The target was subunit 10 of the anaphase-promoting complex from a demosponge (Demospongiae), and the sequence used may represent one domain of the protein. The site was a face formed by several strands, bordered by loops and short helical segments, and the binder was a nanobody (VHH).

Target sequence: MQQAEDSGAAPPLEIGSQAVWSLSSSKPGFGIAQLRDDSINTYWQSDGLQPHYVNIQFLMKTETISLYLDYKQDESYTPSKVAVRAGSTFNDLTQIAVVEFTEPEGWIDINVLDKHERPVKAFHFQVVILTNHQNGRDAHIRQVKVFEPKSPDKHEHPATLLPFTSTDYAQILR

Starting nanobody: QVQLVESGGGLVQAGGSLRLSCAASGSGFSEYAMGWYRQAPGKQRELVAAIGAGGKAIYADSVKGRFTLSRDNAKNTVYLQMNSLKPEDTAVYYCNVLSHGSYWGQGTQVTVSS

Predicted starting complex, target first:
């Protein structure tokens, strides 16, 4: 029975509404509005040169970026490998996470943590689609959400679970 | 491809105001997110303000309430109105296309004297 997580803690706040969003490219009618409309039935579709990416700019710490992917519907448009980059500008982004997916269907959370397992604060986060299933050239992502850290630094929350210990996650960023 | 020209910088006393302009050439301006960055000597370039294609603007905490970013799609221009300037606002200010940022112009110098 697992109840420790949070009877006393609020769920993490989705903070993407506080960001400026932009895309590498989008088919008309399949852009930011669809990516952010809280519907898994709409999607962003790229229509330009690879790599395809989503830029998220704001001034808050971020712990998690979540993507909704659906291989059954999107087939070759479905990302198979994604990087998250962070930095101050487009030109100084560094890769902080890389995740691979096999035929995904649903929400996928990507932890945005530095080498010390702490949430990253950066002005610019970028989700980069490195490869698609079936070598597809254009991509779909149906939703993207961005979550602040669980109540760590700002509140001395007594019931907060300890952060997980450091692991080799920082090694996969390279 | 977009070309960007910044203007409006200068020397101003603390408490004063300046308005920076960034004129863009090329197609697609109304679809781009635009930003202003600044860089003081020896420091990293930092985001000051950004505005999305739909007109939503965000600001760094250090300038919120004092700076206002707006866009005029008919003129392909973004404006940064800077009020209540402080010496710590002294920097070179750069305009950038956030979605496709590889191009940095020469920037415009803002100097705020105490």
């Amino acid at each position: 029975m697992q109840q420790a997580e949070d009877s006393g803690a609020a769920p993490p706040l989705e903070i993407g509404s506080q960001a400026v969003w932009s895309l590498s490219s989008s088919k008309p009618g399949f852009g930011i509005a669809q990516l952010r409309d809280d519907s898994i039935n709409t999607y962003w579709q790229s229509d330009g040169l690879q790599p395809h990416y989503v830029n998220i700019q704001f001034l808050m710490k971020t712990e998690t970026i979540s993507l909704y992917l659906d291989y059954k519907q999107d087939e070759s448009y479905t990302p198979s490998k994604v990087a998250v980059r962070a930095g101050s500008t487009f030109n100084d982004l560094t890769q902080i996470a890389v995740v691979e997916f096999t035929e995904p269907e649903g929400w996928i959370d990507i932890n945005v943590l530095d080498k010390h397992e702490r949430p990253v604060k950066a002005f610019h986060f970028q989700v980069v689609i490195l490869t698609n299933h079936q070598n597809g050239r254009d991509a779909h992502i149906r939703q993207v959400k961005v979550f602040e850290p669980k109540s760590p630094d700002k509140h001395e929350h007594p019931a907060t679970l300890l952060p997980f210990t450091s692991t080799d996650y920082a090694q996969i960023l390279r | 491809q977009v070309q960007l020209v910044e203007s409006g910088g200068g020397l101003v006393q603390a408490g004063g105001s300046l308005r920076l302009s960034c004129a863009a050439s090329g197609s697609g301006f109304s679809e781009y997110a635009m930003g202003w960055y600044r860089q003081a000597p020896g420091k990293q370039r930092e985001l000051v303000a950004a505005i999305g294609a739909g007109g939503k603007a965000i600001y760094a905490d250090s300038v919120k309430g004092r700076f206002t970013l707006s866009r005029d799609n008919a003129k392909n221009t973004v404006y940064l109105q800077m009020n209540s300037l402080k010496p710590e606002d002294t920097a070179v200010y750069y305009c950038n296309v956030l979605s496709h940022g590889s191009y940095w112009g020469q920037g415009t110098q803002v100097t705020v004297s105490s």

All structures and effects on binding were computed with a model, not measured. Residues were numbered sequentially along each chain, without an antibody numbering scheme.

In the starting model, the binder's CDR2 loop lay against target Ser17, Gln18, Val20 and Phe58, while CDR3 reached target Ser24, Tyr53 and Gln57. Framework residues met target Thr89, Asn91 and Phe123. Each trial changed only the binder and was compared with the running best, initially the starting design.

Trial 1, Gly52Asn/Gly101Asp/Ser102Arg, had a strongly negative predicted effect. Gly52 in CDR2 had grazed target Val20, and the two CDR3 residues had lain at the edge of the target loop bearing Phe90 and Asn91. The variant could not be placed reliably, and no single change could be blamed.

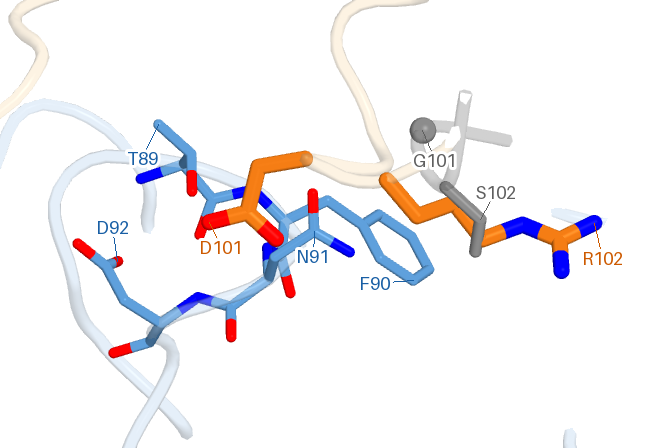
Ser102Arg and Gly101Asp are overlaid on the earlier pose near target Phe90 and Asn91, with old side chains gray, new ones orange and target residues blue. Only one of the repeated predictions is pictured each time, with dashes for its possible hydrogen bonds; the text goes by what most predictions agree on, which may be fewer bonds.

In trial 2, Ser102Asn made the modelled interaction stronger and was carried forward. Serine had only brushed target Asn91, whereas asparagine formed a hydrogen bond with it. The longer amide side chain probably spanned a gap that the hydroxyl could not.

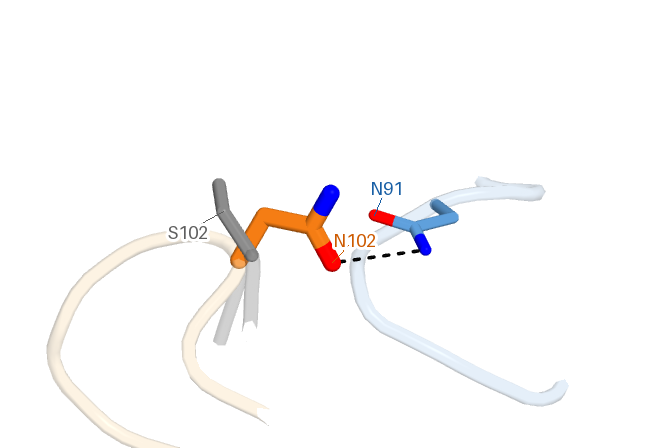
Ser102Asn is shown beside target Asn91.

Trial 3, Lys56Leu/Ile58Thr/Tyr59Ile, was predicted to diminish binding greatly. Within CDR2, Lys56 had hydrogen-bonded to the target Ser17 backbone and rested on Gln18, Ile58 had covered target Val20 and Gln57, and Tyr59 had skimmed target Leu59. No dependable pose emerged, possibly because the changes removed both a hydrogen-bond donor and nonpolar surface.

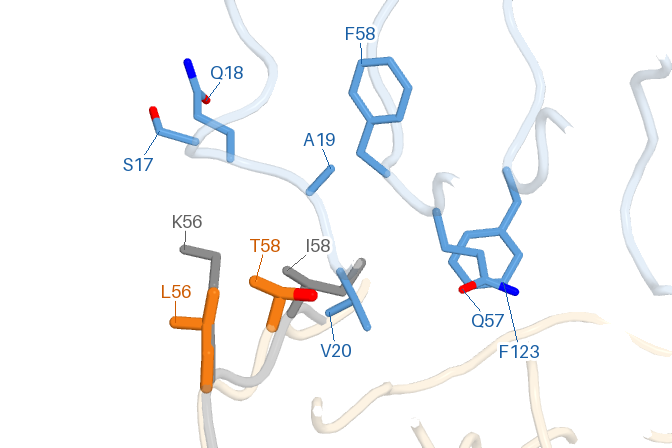
Ile58Thr and Lys56Leu are overlaid on the earlier pose near target Ser17, Gln18 and Val20.

His100Arg, in trial 4, was expected to hurt binding. Both residues at this CDR3 position hydrogen-bonded to the backbone of target Ser24, so the contacts did not explain the decline.

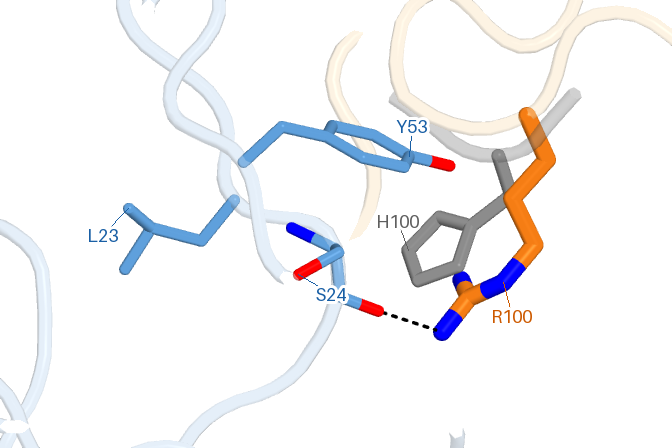
His100Arg is shown with target Leu23, Ser24 and Tyr53.

With Gly52Tyr/Tyr59Phe/Ser99Phe in trial 5, the modelled interaction became much weaker. Gly52 and Tyr59 had made marginal contacts, while the backbone of Ser99 in CDR3 had bonded to target Tyr53. Aromatic rings replacing two small residues may have crowded the interface, but the new pose was too uncertain to confirm this.

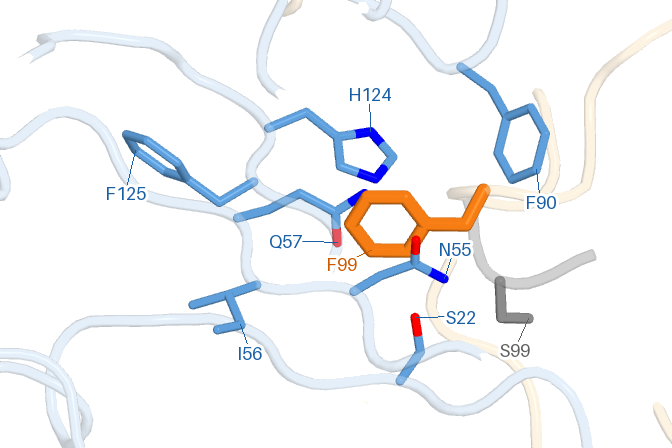
Ser99Phe is overlaid on the earlier pose near target Ser22, Asn55 and Gln57.

Trial 6, Gly54Asp, had a positive predicted effect, and the change joined the running best. Neither residue at this CDR2 position held a steady contact with the target, leaving the gain unexplained.

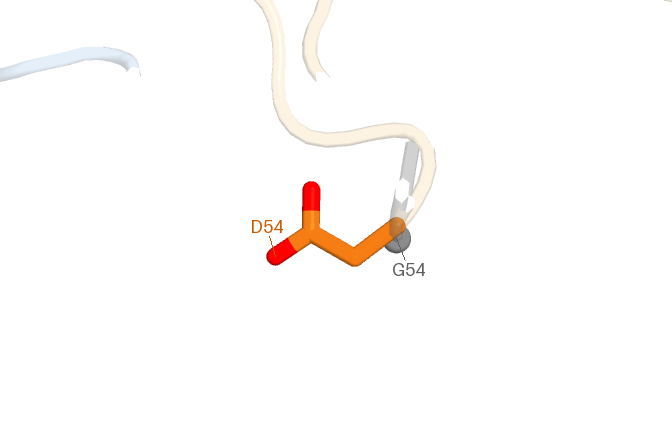
Gly54Asp is shown with no target residue close enough to draw.

In trial 7, His100Ser/Asn102Asp was predicted to diminish binding sharply. His100 had lain against target Ser24 and hydrogen-bonded to the backbones of Leu23 and Ser24, whereas serine merely grazed target Tyr53. Asp102 kept the bond to target Asn91. The lost histidine contacts may have outweighed hydrogen bonds gained elsewhere, although the added charge could also have contributed.

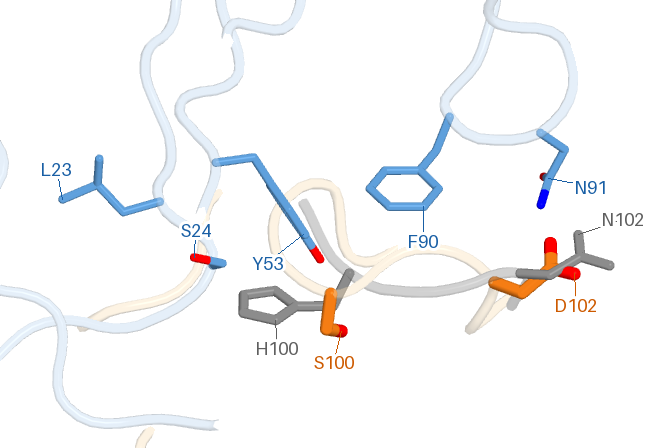
His100Ser and Asn102Asp are shown with target Leu23, Ser24, Tyr53 and Asn91.

The predicted effect of Ala33Glu in trial 8 was strongly negative. This CDR1 alanine had lightly touched target Val20 and Ser22; glutamate pressed against both and against Trp21, while binder Tyr37 lost its bond to the target Ser88 backbone. Burying a carboxylate against a partly nonpolar surface probably cost more than the added contacts returned.

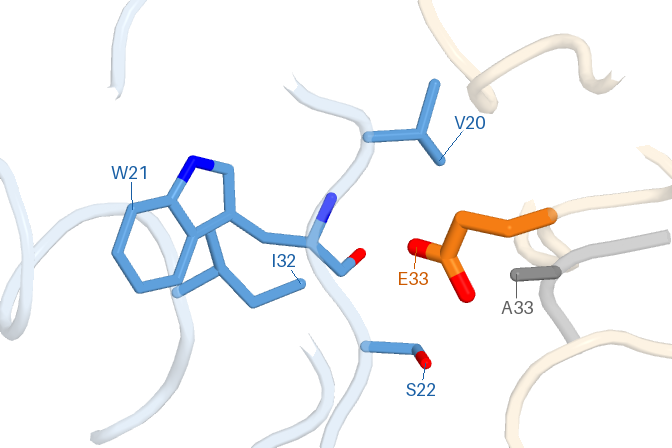
Ala33Glu is shown against target Val20, Trp21 and Ser22.

Trial 9, Gly52Arg, made the modelled interaction far weaker. The glycine's glancing contact with target Val20 gave way to a complex with no reliable arrangement. Because this change was made alone, it suggested that the position had little room for a large side chain or needed glycine's backbone flexibility.

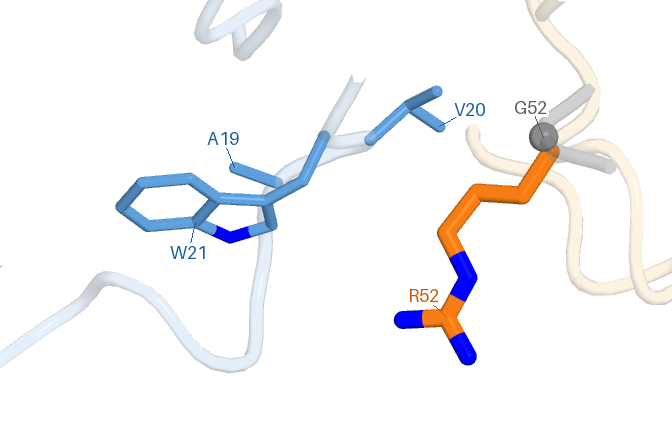
Gly52Arg is overlaid on the earlier pose beside target Ala19, Val20 and Trp21.

Ala33Pro/Ile58Val/Ser99Glu, in trial 10, was expected to hurt considerably. Ala33 had bordered target Val20 and Ser22, Ile58 had rested on Val20, and the Ser99 backbone had bonded to target Tyr53 and Asn55. Without a trustworthy pose, the effects of a constrained backbone, a shorter nonpolar side chain and a new charge could not be separated.

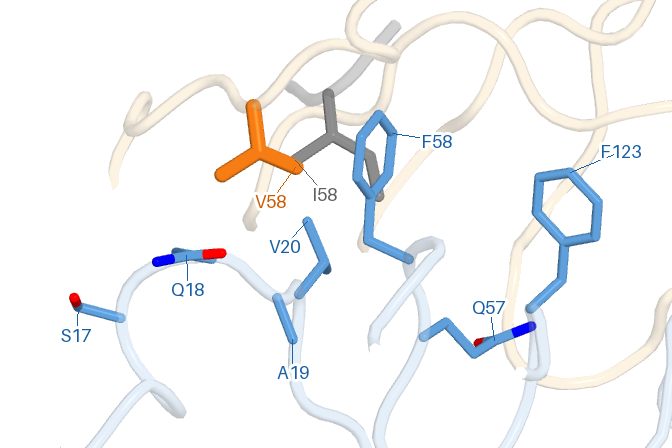
Ile58Val is shown near target Val20, Phe58 and Phe123.

In trial 11, Gly101Val had a large negative predicted effect. Valine settled against target Phe90, which glycine had scarcely reached, but binder His100 and Tyr37 lost their bonds to the backbones of target Ser24 and Ser88, respectively. The branched residue may have distorted CDR3 at its neighbor's expense.

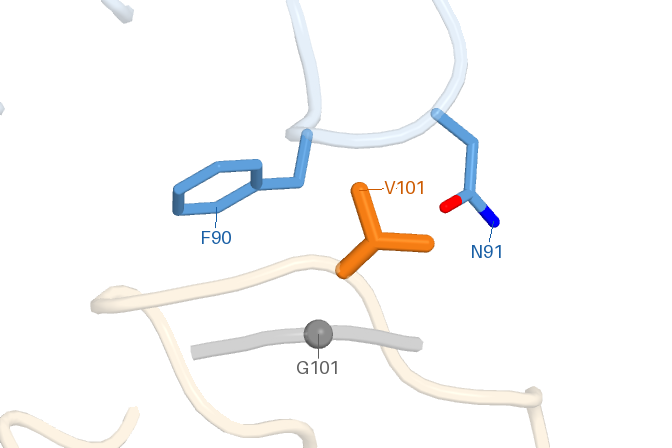
Gly101Val is shown beside target Phe90 and Asn91.

Trial 12, Ala50Ile/His100Arg, was predicted to boost binding and became the running best. In CDR2, Ala50 had contacted target Phe123, and the larger isoleucine lay on target Val20, a suitable nonpolar partner. Arg100 gave up the histidine's hydrogen bonds and only brushed target Leu23, Ser24 and Gly48. Meanwhile, binder Glu31 gained a backbone-to-backbone bond with target Leu23 and contact with Ile32. The result of trial 4 pointed toward Ile50 as the helpful change, but it was never tested alone.

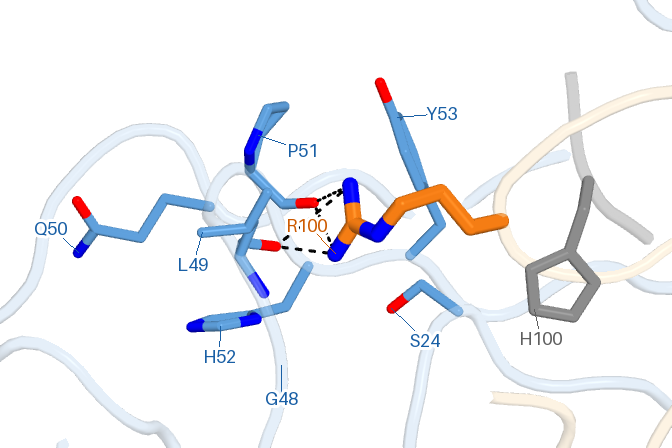
His100Arg is shown with target Ser24, Gly48, Leu49 and Tyr53.

With Gly52Trp/Ile58Thr in trial 13, the modelled interaction weakened greatly. Gly52 had sat beside target Val20, and Ile58 had covered the hydrophobic patch of target Val20, Phe58 and Phe123. The variant found no convincing placement, consistent with crowding at position 52, poorer nonpolar contact at 58, or both.

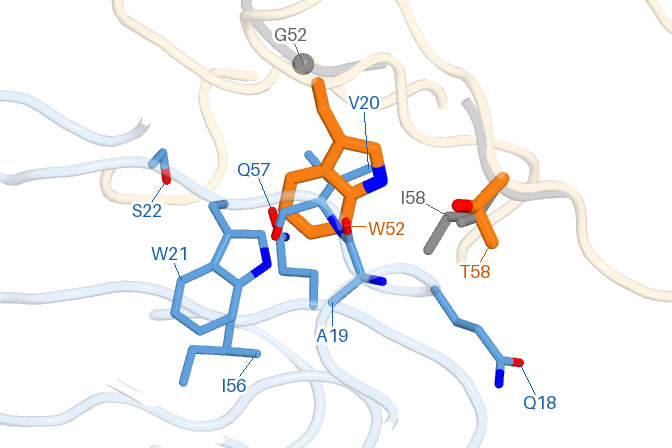
Ile58Thr and Gly52Trp are overlaid on the earlier pose near target Val20, Trp21 and Gln57.

Trial 14, Glu31Leu, was expected to hurt binding severely. Besides pairing with the target Leu23 backbone, this CDR1 glutamate had contacted target Leu23, Gly31 and Ile32 and hydrogen-bonded to the Ile32 backbone. The leucine variant had no reliable pose, perhaps because its side chain could neither make that polar contact nor supply a substitute.

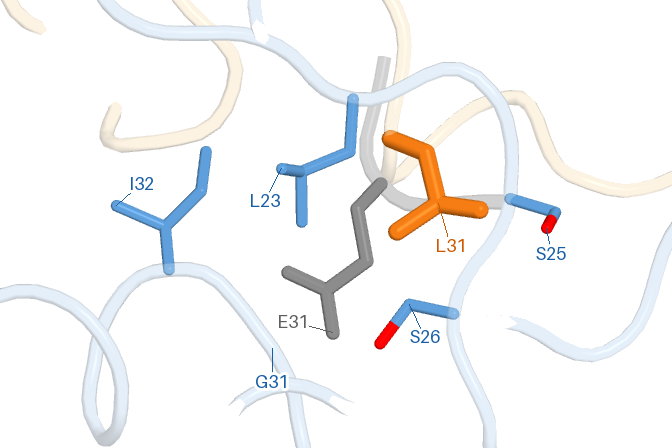
Glu31Leu is shown near target Leu23, Gly31 and Ile32.

In trial 15, the reversion Asn102Ser had a strongly negative predicted effect. Asparagine had leaned on target Phe90 and bonded to Asn91, and with serine the binder's placement became uncertain. As in trial 2, serine appeared too short to engage this loop well.

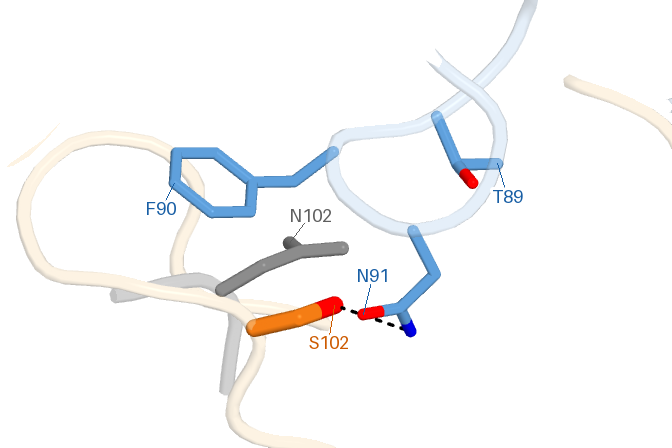
Asn102Ser is shown with target Thr89, Phe90 and Asn91.

Ser30Lys/Tyr59Phe, in trial 16, left predicted binding essentially unchanged and was not retained. Lysine traded a CDR1 hydrogen bond to target Ser26 for faint contact with Ser26 and Pro28, while position 59 still only skimmed target Leu59. New contacts from binder Ile58 to target Ala19 and Leu59 may have offset the lost bond.

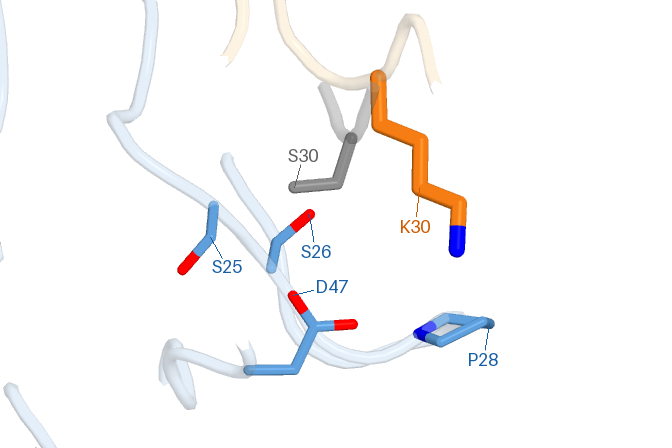
Ser30Lys is shown near target Ser26 and Pro28.

Trial 17, Glu31Tyr/Tyr59Leu/Asn102Trp, strengthened the modelled interaction, and all three changes were kept. Tyr31 preserved the backbone pairing with target Leu23 and lay along Leu23, Ser25 and Ser26. Trp102 exchanged the bond to target Asn91 for a position against Phe90 and His124, while binder Leu59 had no lasting contact. The backbones of binder Leu98 and Arg100 gained bonds to target Ser22 and Tyr53, respectively. The broad aromatic faces plausibly improved the fit, although no change was isolated.

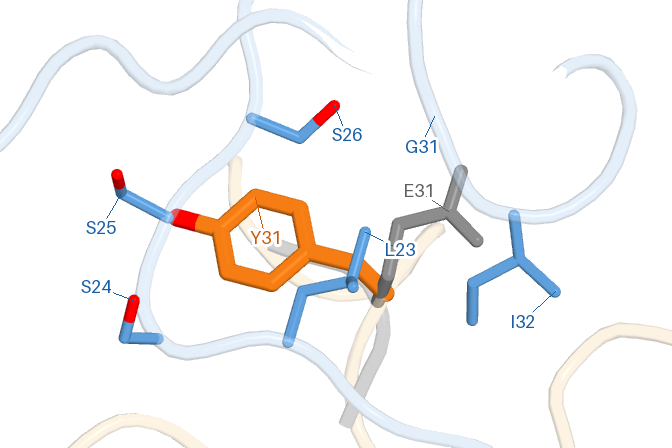
Glu31Tyr is shown with target Leu23, Ser25 and Ser26.

In trial 18, Ser99Gln was predicted to diminish binding. Serine had hydrogen-bonded to the target Leu23 backbone and, through its own backbone, to target Asn55. Glutamine made neither bond and only grazed these residues and their neighbors, suggesting that it was too long to sit close against the strands.

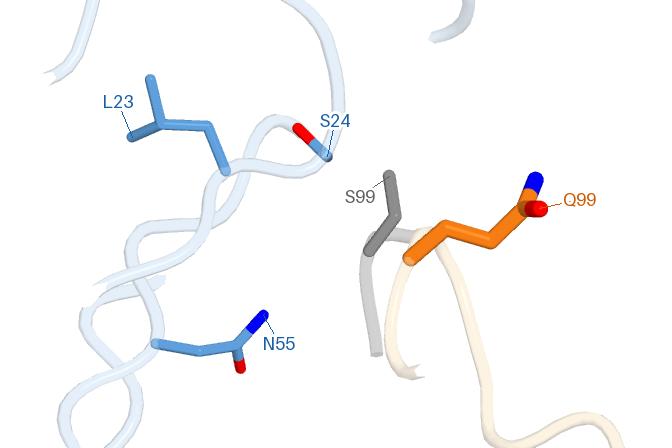
Ser99Gln is shown with target Leu23, Ser24 and Asn55.

The best design overall came from trial 17 and carried Glu31Tyr/Ala50Ile/Gly54Asp/Tyr59Leu/His100Arg/Ser102Trp relative to the start. Its modelled interaction was far stronger than that of the starting nanobody, and its interface was predicted with confidence.

Final nanobody: QVQLVESGGGLVQAGGSLRLSCAASGSGFSYYAMGWYRQAPGKQRELVAIIGADGKAILADSVKGRFTLSRDNAKNTVYLQMNSLKPEDTAVYYCNVLSRGWYWGQGTQVTVSS

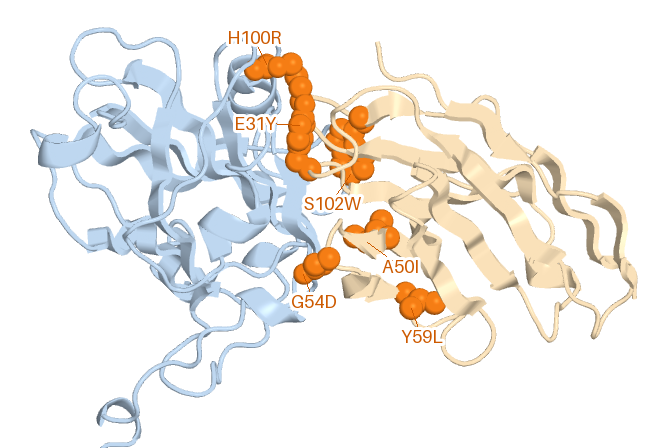
The whole final complex is shown with the target pale blue, the binder pale orange and side chains that differ from the start as orange spheres.

Overall, the predictions favored a binder that hydrogen-bonded along the target's strands and covered the flanking nonpolar patches. Binder Tyr31, Leu98, Ser99 and Arg100 supplied backbone bonds to target Leu23, Ser22, Asn55 and Tyr53, respectively. Position 31 did best with tyrosine, as part of a combined change, and position 99 with a small hydroxyl side chain. Arg100 also bonded to the backbones of target Leu49 and Pro51, although arginine had been unfavorable when introduced alone. Aliphatic residues at binder positions 47, 50 and 58 suited the patch of target Val20, Phe58 and Phe123, with Lys56 resting on target Gln18 nearby. Position 102 needed enough reach, from an amide or an aromatic ring, to join framework Tyr37, Arg45 and Trp104 around target Phe90. Asp54 was favored despite making no steady contact.

The predictions argued against replacing binder Gly52 or Gly101 with larger residues, placing glutamate at 33 or leucine at 31, lengthening Ser99, or returning to serine at 102. Smaller residues at 58 were also disfavored, though they were tried only alongside other changes.